User: The target is an antibiotic biosynthesis monooxygenase from Gammaproteobacteria: MIAVIFEARAMPDQQGRYLALAAELKAQLSQIAGFIEIERFQSLSTEGKVLSLSWWESEEAVRAWKCHPQHLAAQREGRATIFSHYRIRVAQLLREYSSDSRKCSHV

The starting antibody Fv, with heavy (HC) and light (LC) chains each numbered sequentially: VH: EVQLQQSGPELVKPGASVKISCKASGYNITYYLMNWMKQSPEKSLEWIGEINPFNGKTTDNQKFKAKATLTVDKSSSTAYMQLKSLTSEDSAVYYCARGIFDYWGQGTSVTVSS VL: DIVLTQSPASLAVSLGQRATISCRASESVKDGDTDWLQWYQQKPGQPPKVLIYAADKLASGVPARFSGSGSGTDFSLNIHPVEEDDIAMYFCQQALDYPLTFGGGTKLEIK

This is the structural model for those sequences.
């Protein structure tokens, strides 16, 4: 299982645009084979910094989404005009633990 | 179906201005940047600039900054490019295209004649 | 500005053979894992039509006889087998840095 960790800080006048794009992309994600879930977070310590965390079954699924034309259009806009700073990390899940005792991980 | 419908051909005199329209249908115009290109009679393509229909912000090719003004009307789903102070060097076909250039308008021919 | 140099400027190929069109960028067009390089076909009197995204991703509805390859600064469009419908101008285009730029074009003809 793959995590994609997107950290970014939007330009002051671009926060509304980021949210509008993020909502449209989320509507498309449910149709991508191997997509699991996505959630966005706002930093408590760094004003204007956001984190998008998405979960994927495989790196192949991540690559398929990355090369999707609608996602490529949004990526170009994001890197060019929306974000003053961004970072993407792709990580493999090694172990999972949760407070849900009925679904304890076997790892 | 996604369509970008441009306004018709323009025949104008030197020094005039023209305003080219690009009407989007089949999608929400605010979800994609709108790009404008010039294609010279010699078939070379040049990127003029882009506008974000969500907020009206533009990024312009410096070469065209004094020549072209990009605007958008979200309520009519229409992007516009105004070309001013026209010369014979501005005679070309002008295109709009969305996002990653997956859909293009049919083109607008501008002819500047003395 | 990132300059894209296409070669050859004109290419004549027999039906059923392979056509290869080159695009060289003055700077890398790669950002992370993505090469921001597209290929377009333009027939007379028509707008350009996208063939290839991100160097090697075939656009929807485009025949599998079109393919793209390359990374960084050196890219190729490959057409095999060449058909009569492929007579057109072909352009590469980079979308990494402003201003966005196009190659000078390659005219494909049937020999």
């Amino acid at each position: 299982m793959i995590a994609v960790i997107f950290e970014a800080r939007a330009m002051p006048d671009q926060q509304g645009r980021y949210l509008a794009l993020a909502a449209e992309l989320k509507a498309q994600l449910s149709q991508i084979a191997g997509f699991i879930e996505i959630e966005r977070f706002q930093s408590l310590s760094t004003e204007g910094k956001v984190l998008s965390l998405s979960w994927w079954e495989s790196e192949e699924a991540v690559r398929a989404w990355k090369c999707h034309p609608q996602h490529l259009a949004a990526q170009r806009e994001g890197r060019a005009t929306i974000f003053s700073h961004y970072r993407i990390r792709v990580a493999q899940l090694l172990r999972e633990y949760s407070s849900d005792s009925r679904k304890c991980s076997h790892v | 179906e996604v369509q970008l419908q441009q306004s018709g051909p323009e025949l104008v005199k030197p020094g005039a201005s023209v305003k080219i329209s690009c009407k989007a249908s089949g999608y929400n115009i605010t979800y994609y940047l709108m790009n404008w290109m010039k294609q010279s009679p010699e078939k070379s393509l040049e990127w003029i600039g882009e506008i974000n229909p969500f907020n009206g912000k533009t990024t312009d090719n410096q070469k065209f900054k004094a020549k072209a003004t990009l605007t958008v009307d979200k309520s009519s789903s229409t992007a516009y490019m105004q070309l001013k102070s026209l010369t014979s060097e501005d005679s070309a076909v002008y295109y709009c295209a969305r996002g990653i250039f997956d859909y293009w308008g049919q083109g607008t021919s501008v002819t500047v004649s003395s | 500005d990132i300059v894209l140099t296409q070669s050859p400027a004109s290419l004549a190929v027999s039906l059923g053979q392979r056509a290869t069109i080159s695009c060289r960028a003055s700077e890398s067009v790669k950002d992370g894992d993505t090469d921001w390089l597209q290929w377009y076909q333009q027939k007379p009197g028509q707008p350009p039509k996208v063939l290839i995204y991100a160097a090697d991703k075939l656009a929807s509805g485009v025949p599998a006889r079109f393919s793209g390859s390359g990374s960084g600064t050196d890219f190729s469009l490959n057409i095999h087998p060449v058909e009569e419908d492929d007579i057109a101008m072909y352009f590469c285009q980079q979308a990494l840095d402003y201003p966005l730029t196009f190659g000078g074009g390659t005219k494909l003809e049937i020999k």

Expert: Every structure and outcome here is a model's prediction rather than a measurement.

User: Round 1 combines HC p.Tyr31Lys, HC p.Phe54Tyr and LC p.Trp36Tyr. The original residues contact, respectively, target Glu24; Gly16, Arg17 and Ala20; and Leu72, Gln75 and Arg76. What happens?

Expert: The set is predicted to be severely damaging, with no reliable binding pose. A ring smaller than tryptophan's may cover that helix poorly, but the three effects cannot be separated.

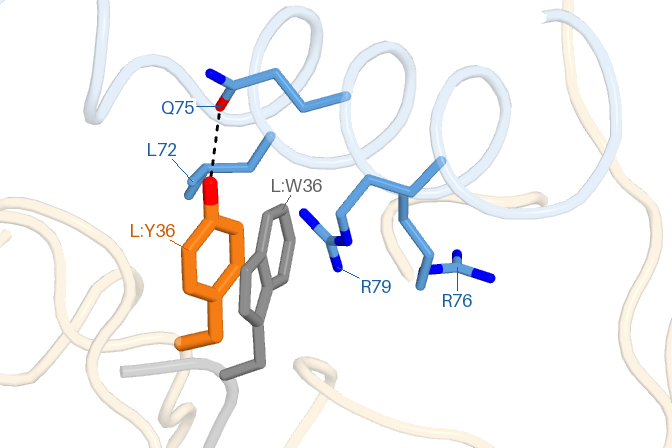
LC p.Trp36Tyr near target Leu72, Gln75, Arg76 and Arg79, with the old side chain gray, the new orange and target residues blue. Throughout, dashed lines are the polar contacts of just the one model drawn; the text counts only contacts that most of the models share.

User: Round 2 tries HC p.Tyr31Leu, p.Tyr32Gln and p.Ile100Thr. These sites touch target Glu24, Gln70/Ala73 and Pro69/Ala73, respectively.

Expert: This is computed to be unfavorable. The antibody cannot be placed with confidence, so no contacts reveal the cause.

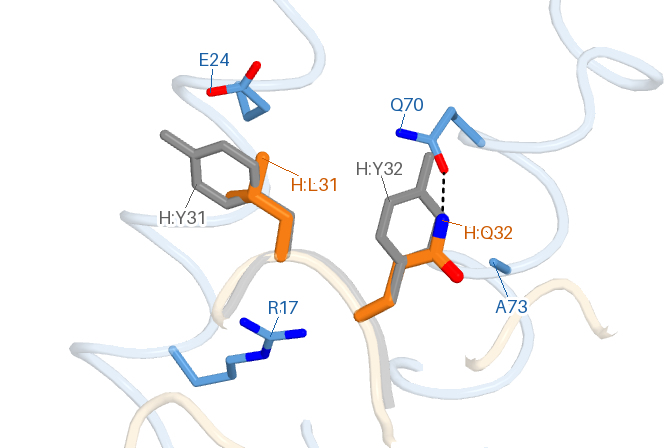
HC p.Tyr31Leu and p.Tyr32Gln near target Arg17, Glu24, Gln70 and Ala73.

User: Round 3 pairs HC p.Tyr32Leu, at the Gln70/Ala73 contact, with LC p.Leu96Tyr. That CDR-L3 leucine lies against target Arg79 and hydrogen-bonds to it through its backbone.

Expert: The pair is predicted to be tolerated, without gain, so the starting design remains the running best. HC Leu32 only grazes target Arg17 and Ala73, suggesting the ring is dispensable. LC Tyr96 keeps both Arg79 interactions.

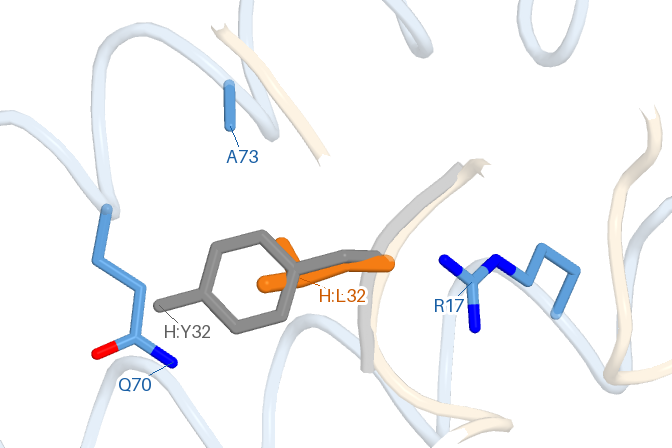
HC p.Tyr32Leu near target Arg17, Gln70 and Ala73.

User: Round 4 brings HC p.Asn52Arg, HC p.Gly99Ser and LC p.Asp31Ser. The asparagine hydrogen-bonds to target Glu77, and the glycine backbone to Arg76. The aspartate salt-bridges Arg79 and hydrogen-bonds to Tyr86.

Expert: These are expected to reduce affinity sharply, and no dependable pose emerges. Serine cannot replace the charge pairing with Arg79, which is one possible cause.

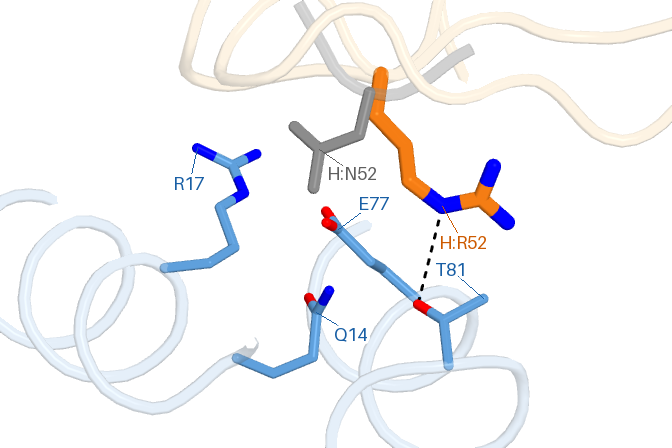
HC p.Asn52Arg near target Gln14, Arg17, Glu77 and Thr81.

User: What about round 5, with HC p.Thr59Asp, LC p.Leu96Gly and LC p.Tyr98Asp? The old residues skim target Thr81, engage Arg79 and rest on Ala80, respectively.

Expert: Together they are predicted to diminish binding greatly, leaving the pose uncertain. Stripping two large side chains from CDR-L3 may remove too much packing.

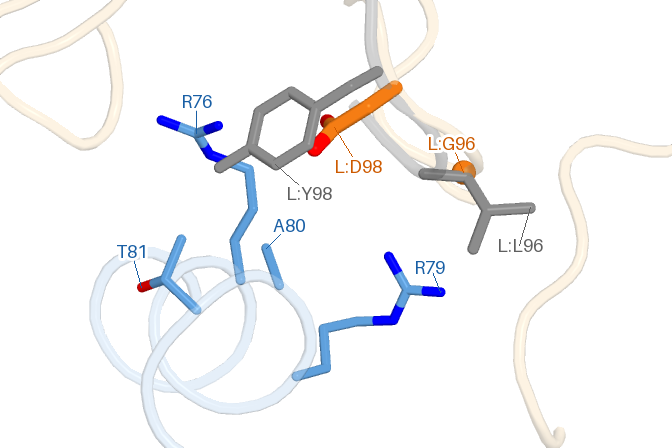
LC p.Tyr98Asp and p.Leu96Gly, overlaid on the earlier design's pose, near target Arg76, Arg79, Ala80 and Thr81.

User: Round 6 joins HC p.Tyr31Val, facing target Glu24, with HC p.Phe54Tyr, over Gly16, Arg17 and Ala20, and LC p.Leu96Tyr, beside Arg79.

Expert: The trio is computed to be favorable and becomes the running best. HC Val31 touches target Glu24 and Gln70 and makes a backbone hydrogen bond to Arg17, while HC Asn28 gains a hydrogen bond to Glu24. Both new tyrosines preserve their predecessors' contacts. Compact valine may let CDR-H1 settle closer, although the credit belongs to the set.

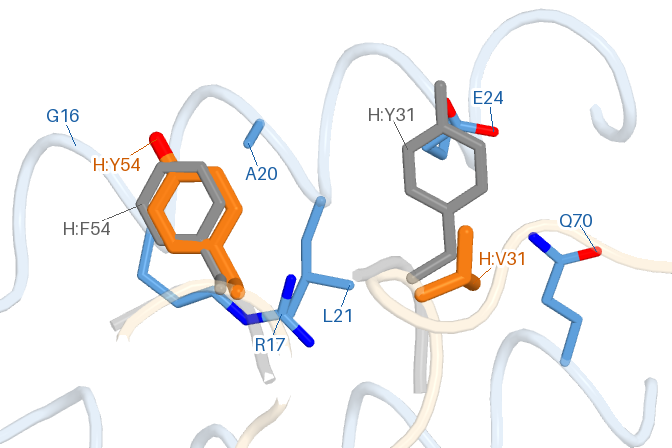
HC p.Tyr31Val and p.Phe54Tyr near target Gly16, Arg17, Ala20, Leu21, Glu24 and Gln70.

User: Round 7 tests LC p.Asp31Glu and p.Trp36Tyr. The aspartate holds target Arg79 and Tyr86, and the framework tryptophan covers Leu72, Gln75 and Arg76.

Expert: Though chemically conservative, the pair is predicted to be highly damaging, with no trustworthy pose. Glutamate keeps the charge, so side-chain length or the smaller ring may be at fault.

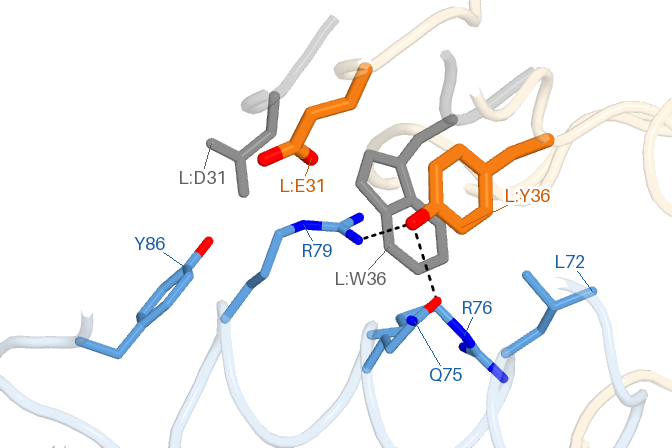
LC p.Trp36Tyr and p.Asp31Glu near target Leu72, Gln75, Arg76, Arg79 and Tyr86.

User: Round 8 is HC p.Ile100Phe alone. In the running best, this CDR-H3 isoleucine sits on target Leu72 and Ala73.

Expert: The substitution is expected to reduce affinity. HC Phe100 keeps both contacts and reaches target Arg76. HC Tyr32 gains a hydrogen bond to Gln70, and HC Asp102 and LC Tyr53 meet Pro69, while HC Val31 loses Gln70. These mostly added contacts do not explain the decline; the ring may simply be too bulky.

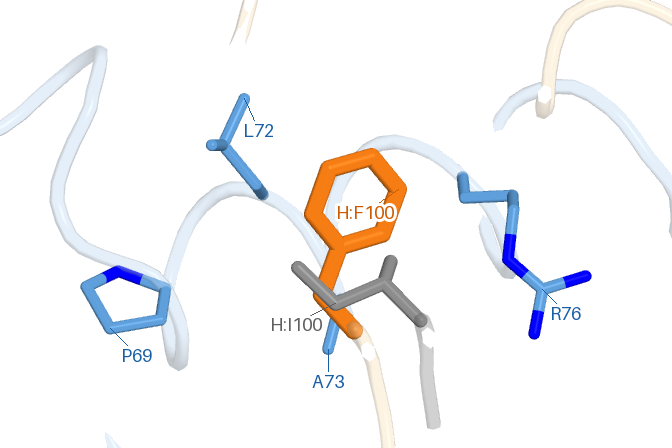
HC p.Ile100Phe near target Pro69, Leu72, Ala73 and Arg76.

User: Round 9 makes HC p.Lys57Leu and LC p.Lys30Leu. The first lysine salt-bridges target Asp13, and the second has no lasting contact.

Expert: This is predicted to boost binding, and both substitutions enter the running best. HC Leu57 merely brushes target Asp13 and Gln14, LC Leu30 stays free, and HC Asn28 loses its bond to Glu24. The contacts offer no explanation, but shedding two positive charges may suit this arginine-rich surface.

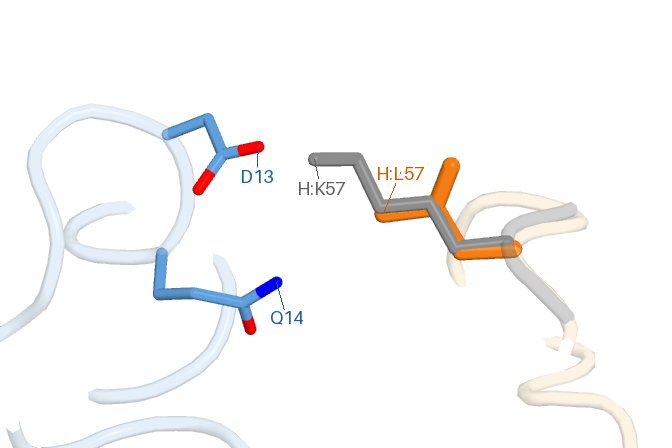
HC p.Lys57Leu near target Asp13 and Gln14.

User: Round 10 is HC p.Asn52Asp. This CDR-H2 asparagine leans on target Arg17 and hydrogen-bonds to Glu77.

Expert: That single change is computed to be strongly unfavorable. HC Asp52 forms a salt bridge with Arg17 but puts a negative charge beside Glu77. Asparagine's amide can donate a hydrogen bond to that carboxylate and aspartate cannot, so repulsion and the lost bond probably outweigh the new bridge.

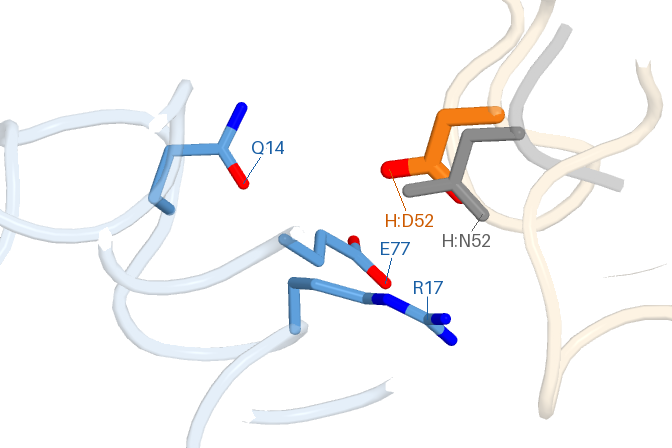
HC p.Asn52Asp near target Gln14, Arg17 and Glu77.

User: Round 11 combines HC p.Gly99Met, HC p.Asp102Trp and LC p.Trp36Glu. The glycine backbone bonds to target Arg76, the aspartate grazes Pro69, and the tryptophan spans Leu72, Gln75 and Arg76.

Expert: A steep drop in affinity is expected, and no convincing pose forms. Glutamate lacks tryptophan's broad packing face, though added bulk in CDR-H3 could also be responsible.

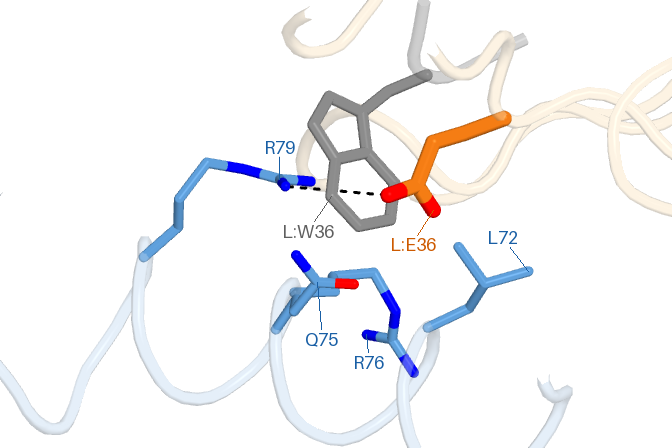
LC p.Trp36Glu near target Leu72, Gln75, Arg76 and Arg79.

User: Round 12 tries LC p.Tyr96Phe, where tyrosine supplies packing and a backbone hydrogen bond to target Arg79.

Expert: It is computed to be neutral and is not carried forward. Phenylalanine keeps both interactions, so the hydroxyl appears unnecessary.

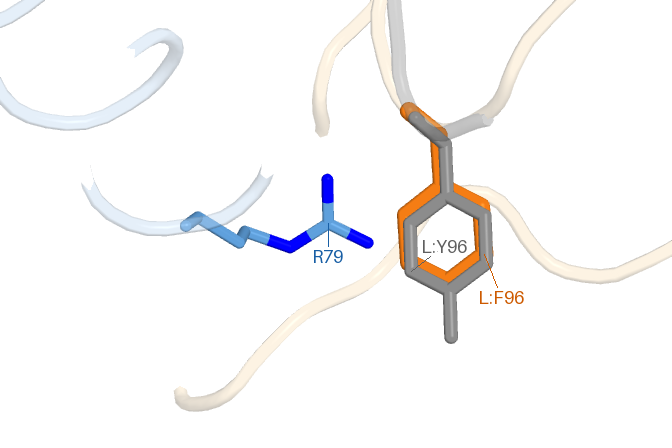
LC p.Tyr96Phe beside target Arg79.

User: Round 13 introduces HC p.Gly99Asp and LC p.Tyr96Asp, at positions whose backbones bond to target Arg76 and Arg79, respectively.

Expert: The pair is predicted to be tolerated, leaving the running best unchanged. Each aspartate salt-bridges its arginine, and LC Asp33 gains packing against target Lys66. However, HC 99 loses its backbone bond and LC 96 its packing, so gains and losses may cancel.

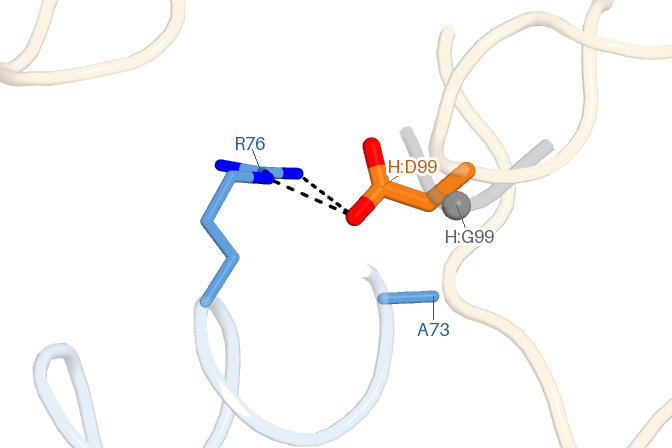
HC p.Gly99Asp near target Ala73 and Arg76.

User: Round 14 is LC p.Lys57Tyr, replacing a CDR-L2 lysine that rests against target Cys67.

Expert: This is predicted to be advantageous and joins the running best. The tyrosine covers target Ala64 as well as Cys67. LC Asp56 gains a salt bridge to Arg63, LC Asp33 a backbone hydrogen bond to Lys66, and HC Asp102 contact with Pro69. HC Tyr54 loses Gly16, and LC Thr34 its bond to Lys66. An uncharged ring probably suits these small nonpolar residues better than a positive charge near Arg63 and Lys66.

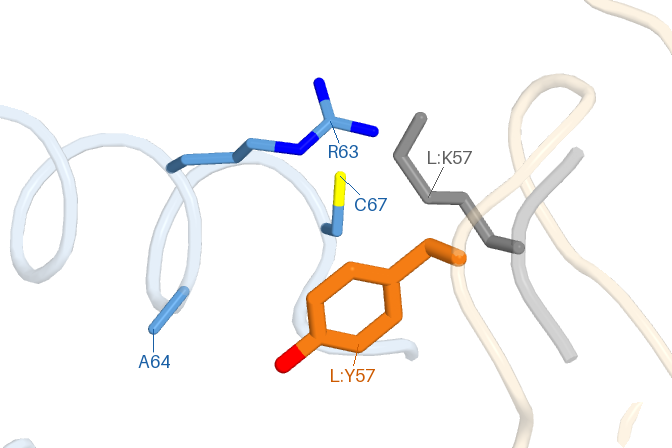
LC p.Lys57Tyr near target Arg63, Ala64 and Cys67.

User: Round 15 pairs HC p.Asn52Trp and p.Gly99Asn, whose old residues hydrogen-bond to target Glu77 and Arg76, respectively.

Expert: The combination is predicted to diminish binding severely. HC Trp52 touches Glu77 without bonding, while HC Asn99 leaves Arg76, bonding to Gln70 and touching Ala73. HC Val31, Tyr32 and Tyr54 lose target Gln70, Ala73 and Ala20, respectively, suggesting that the added bulk displaces the heavy-chain loops.

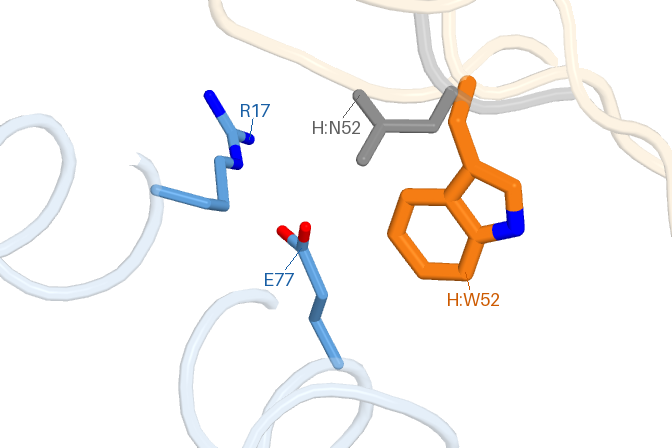
HC p.Asn52Trp near target Arg17 and Glu77.

User: Round 16 tests HC p.Thr30Trp, HC p.Ile100Ser and LC p.Tyr53Met. The threonine backbone bonds to target Arg17. The isoleucine and tyrosine both contact Pro69 and Leu72, and the isoleucine also meets Ala73.

Expert: Affinity is expected to stay about level, so none is kept. HC Trp30 retains the bond and adds target Ala20 and Glu24, HC Ser100 keeps only Pro69, and LC Met53 preserves both contacts. HC Tyr54 regains Gly16, while HC Val31 loses its Arg17 bond. New packing in CDR-H1 may offset the loss in CDR-H3.

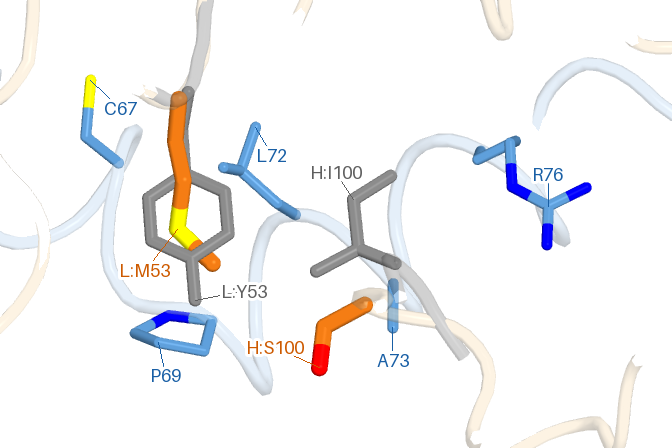
HC p.Ile100Ser and LC p.Tyr53Met near target Cys67, Pro69, Leu72, Ala73 and Arg76.

User: Round 17 makes HC p.Val31Tyr, HC p.Tyr32His and LC p.Thr34Trp. The valine bonds to target Arg17 and touches Glu24 and Gln70, the tyrosine meets Gln70 and Ala73, and the threonine skims Lys66.

Expert: These are computed to be very unfavorable. HC Tyr31 contacts target Leu21 and Glu24 but loses the Arg17 bond, and HC His32 keeps only Ala73. LC Trp34 covers Lys66 and Cys67, with further contacts gained at Arg76 and Arg79 and others lost at Ala20, Pro69 and Arg79. CDR-H1 losing its hold on Arg17 and Gln70 may contribute.

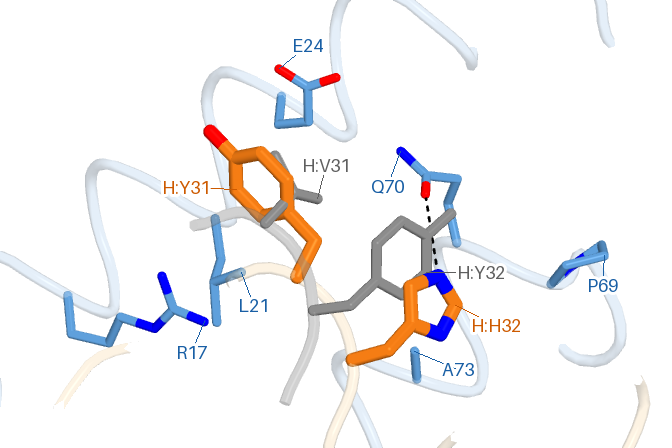
HC p.Val31Tyr and p.Tyr32His near target Arg17, Leu21, Glu24, Pro69, Gln70 and Ala73.

User: Which design is best overall?

Expert: The one from round 14, carrying HC p.Tyr31Val, p.Phe54Tyr and p.Lys57Leu with LC p.Lys30Leu, p.Lys57Tyr and p.Leu96Tyr. Together these are expected to enhance affinity greatly over the start, with a confidently modelled interface.

Its sequence is: VH: EVQLQQSGPELVKPGASVKISCKASGYNITVYLMNWMKQSPEKSLEWIGEINPYNGLTTDNQKFKAKATLTVDKSSSTAYMQLKSLTSEDSAVYYCARGIFDYWGQGTSVTVSS VL: DIVLTQSPASLAVSLGQRATISCRASESVLDGDTDWLQWYQQKPGQPPKVLIYAADYLASGVPARFSGSGSGTDFSLNIHPVEEDDIAMYFCQQAYDYPLTFGGGTKLEIK

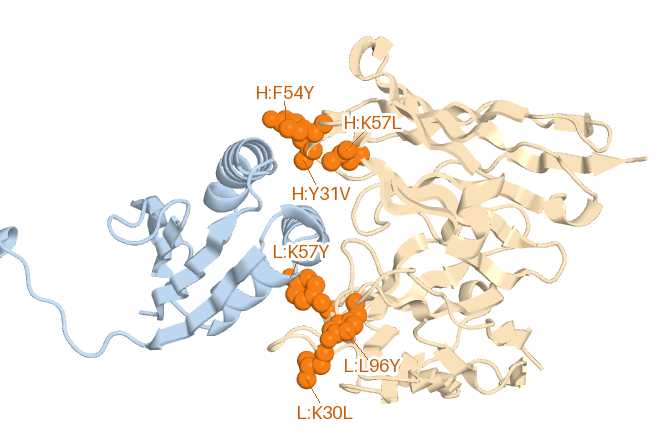
The whole final complex, with the target pale blue, the binder pale orange and side chains differing from the start as orange spheres.

User: What does this target want from a binder?

Expert: The predictions favor acidic partners for its basic residues: HC Glu50 for target Arg76, and LC Asp31, Asp33 and Asp56 for Arg79, Lys66 and Arg63. Beside target Glu77, they favor a small neutral hydrogen-bond donor, HC Asn52.

For packing, they favor LC Tyr57 over target Ala64 and Cys67, and LC Trp36 along Leu72, Gln75 and Arg76. Every replacement of that tryptophan fares badly, though always alongside other substitutions. The best design also has compact HC Val31 near target Arg17 and Glu24, an aromatic HC 54 over Arg17 and Ala20, and LC Tyr98 on Ala80. LC 96, which bonds through its backbone, accepts varied side chains.

The predictions argue against an acid at HC 52, phenylalanine at HC 100 and, more tentatively, surplus lysines near this basic surface. An added salt bridge alone does not ensure better predicted binding.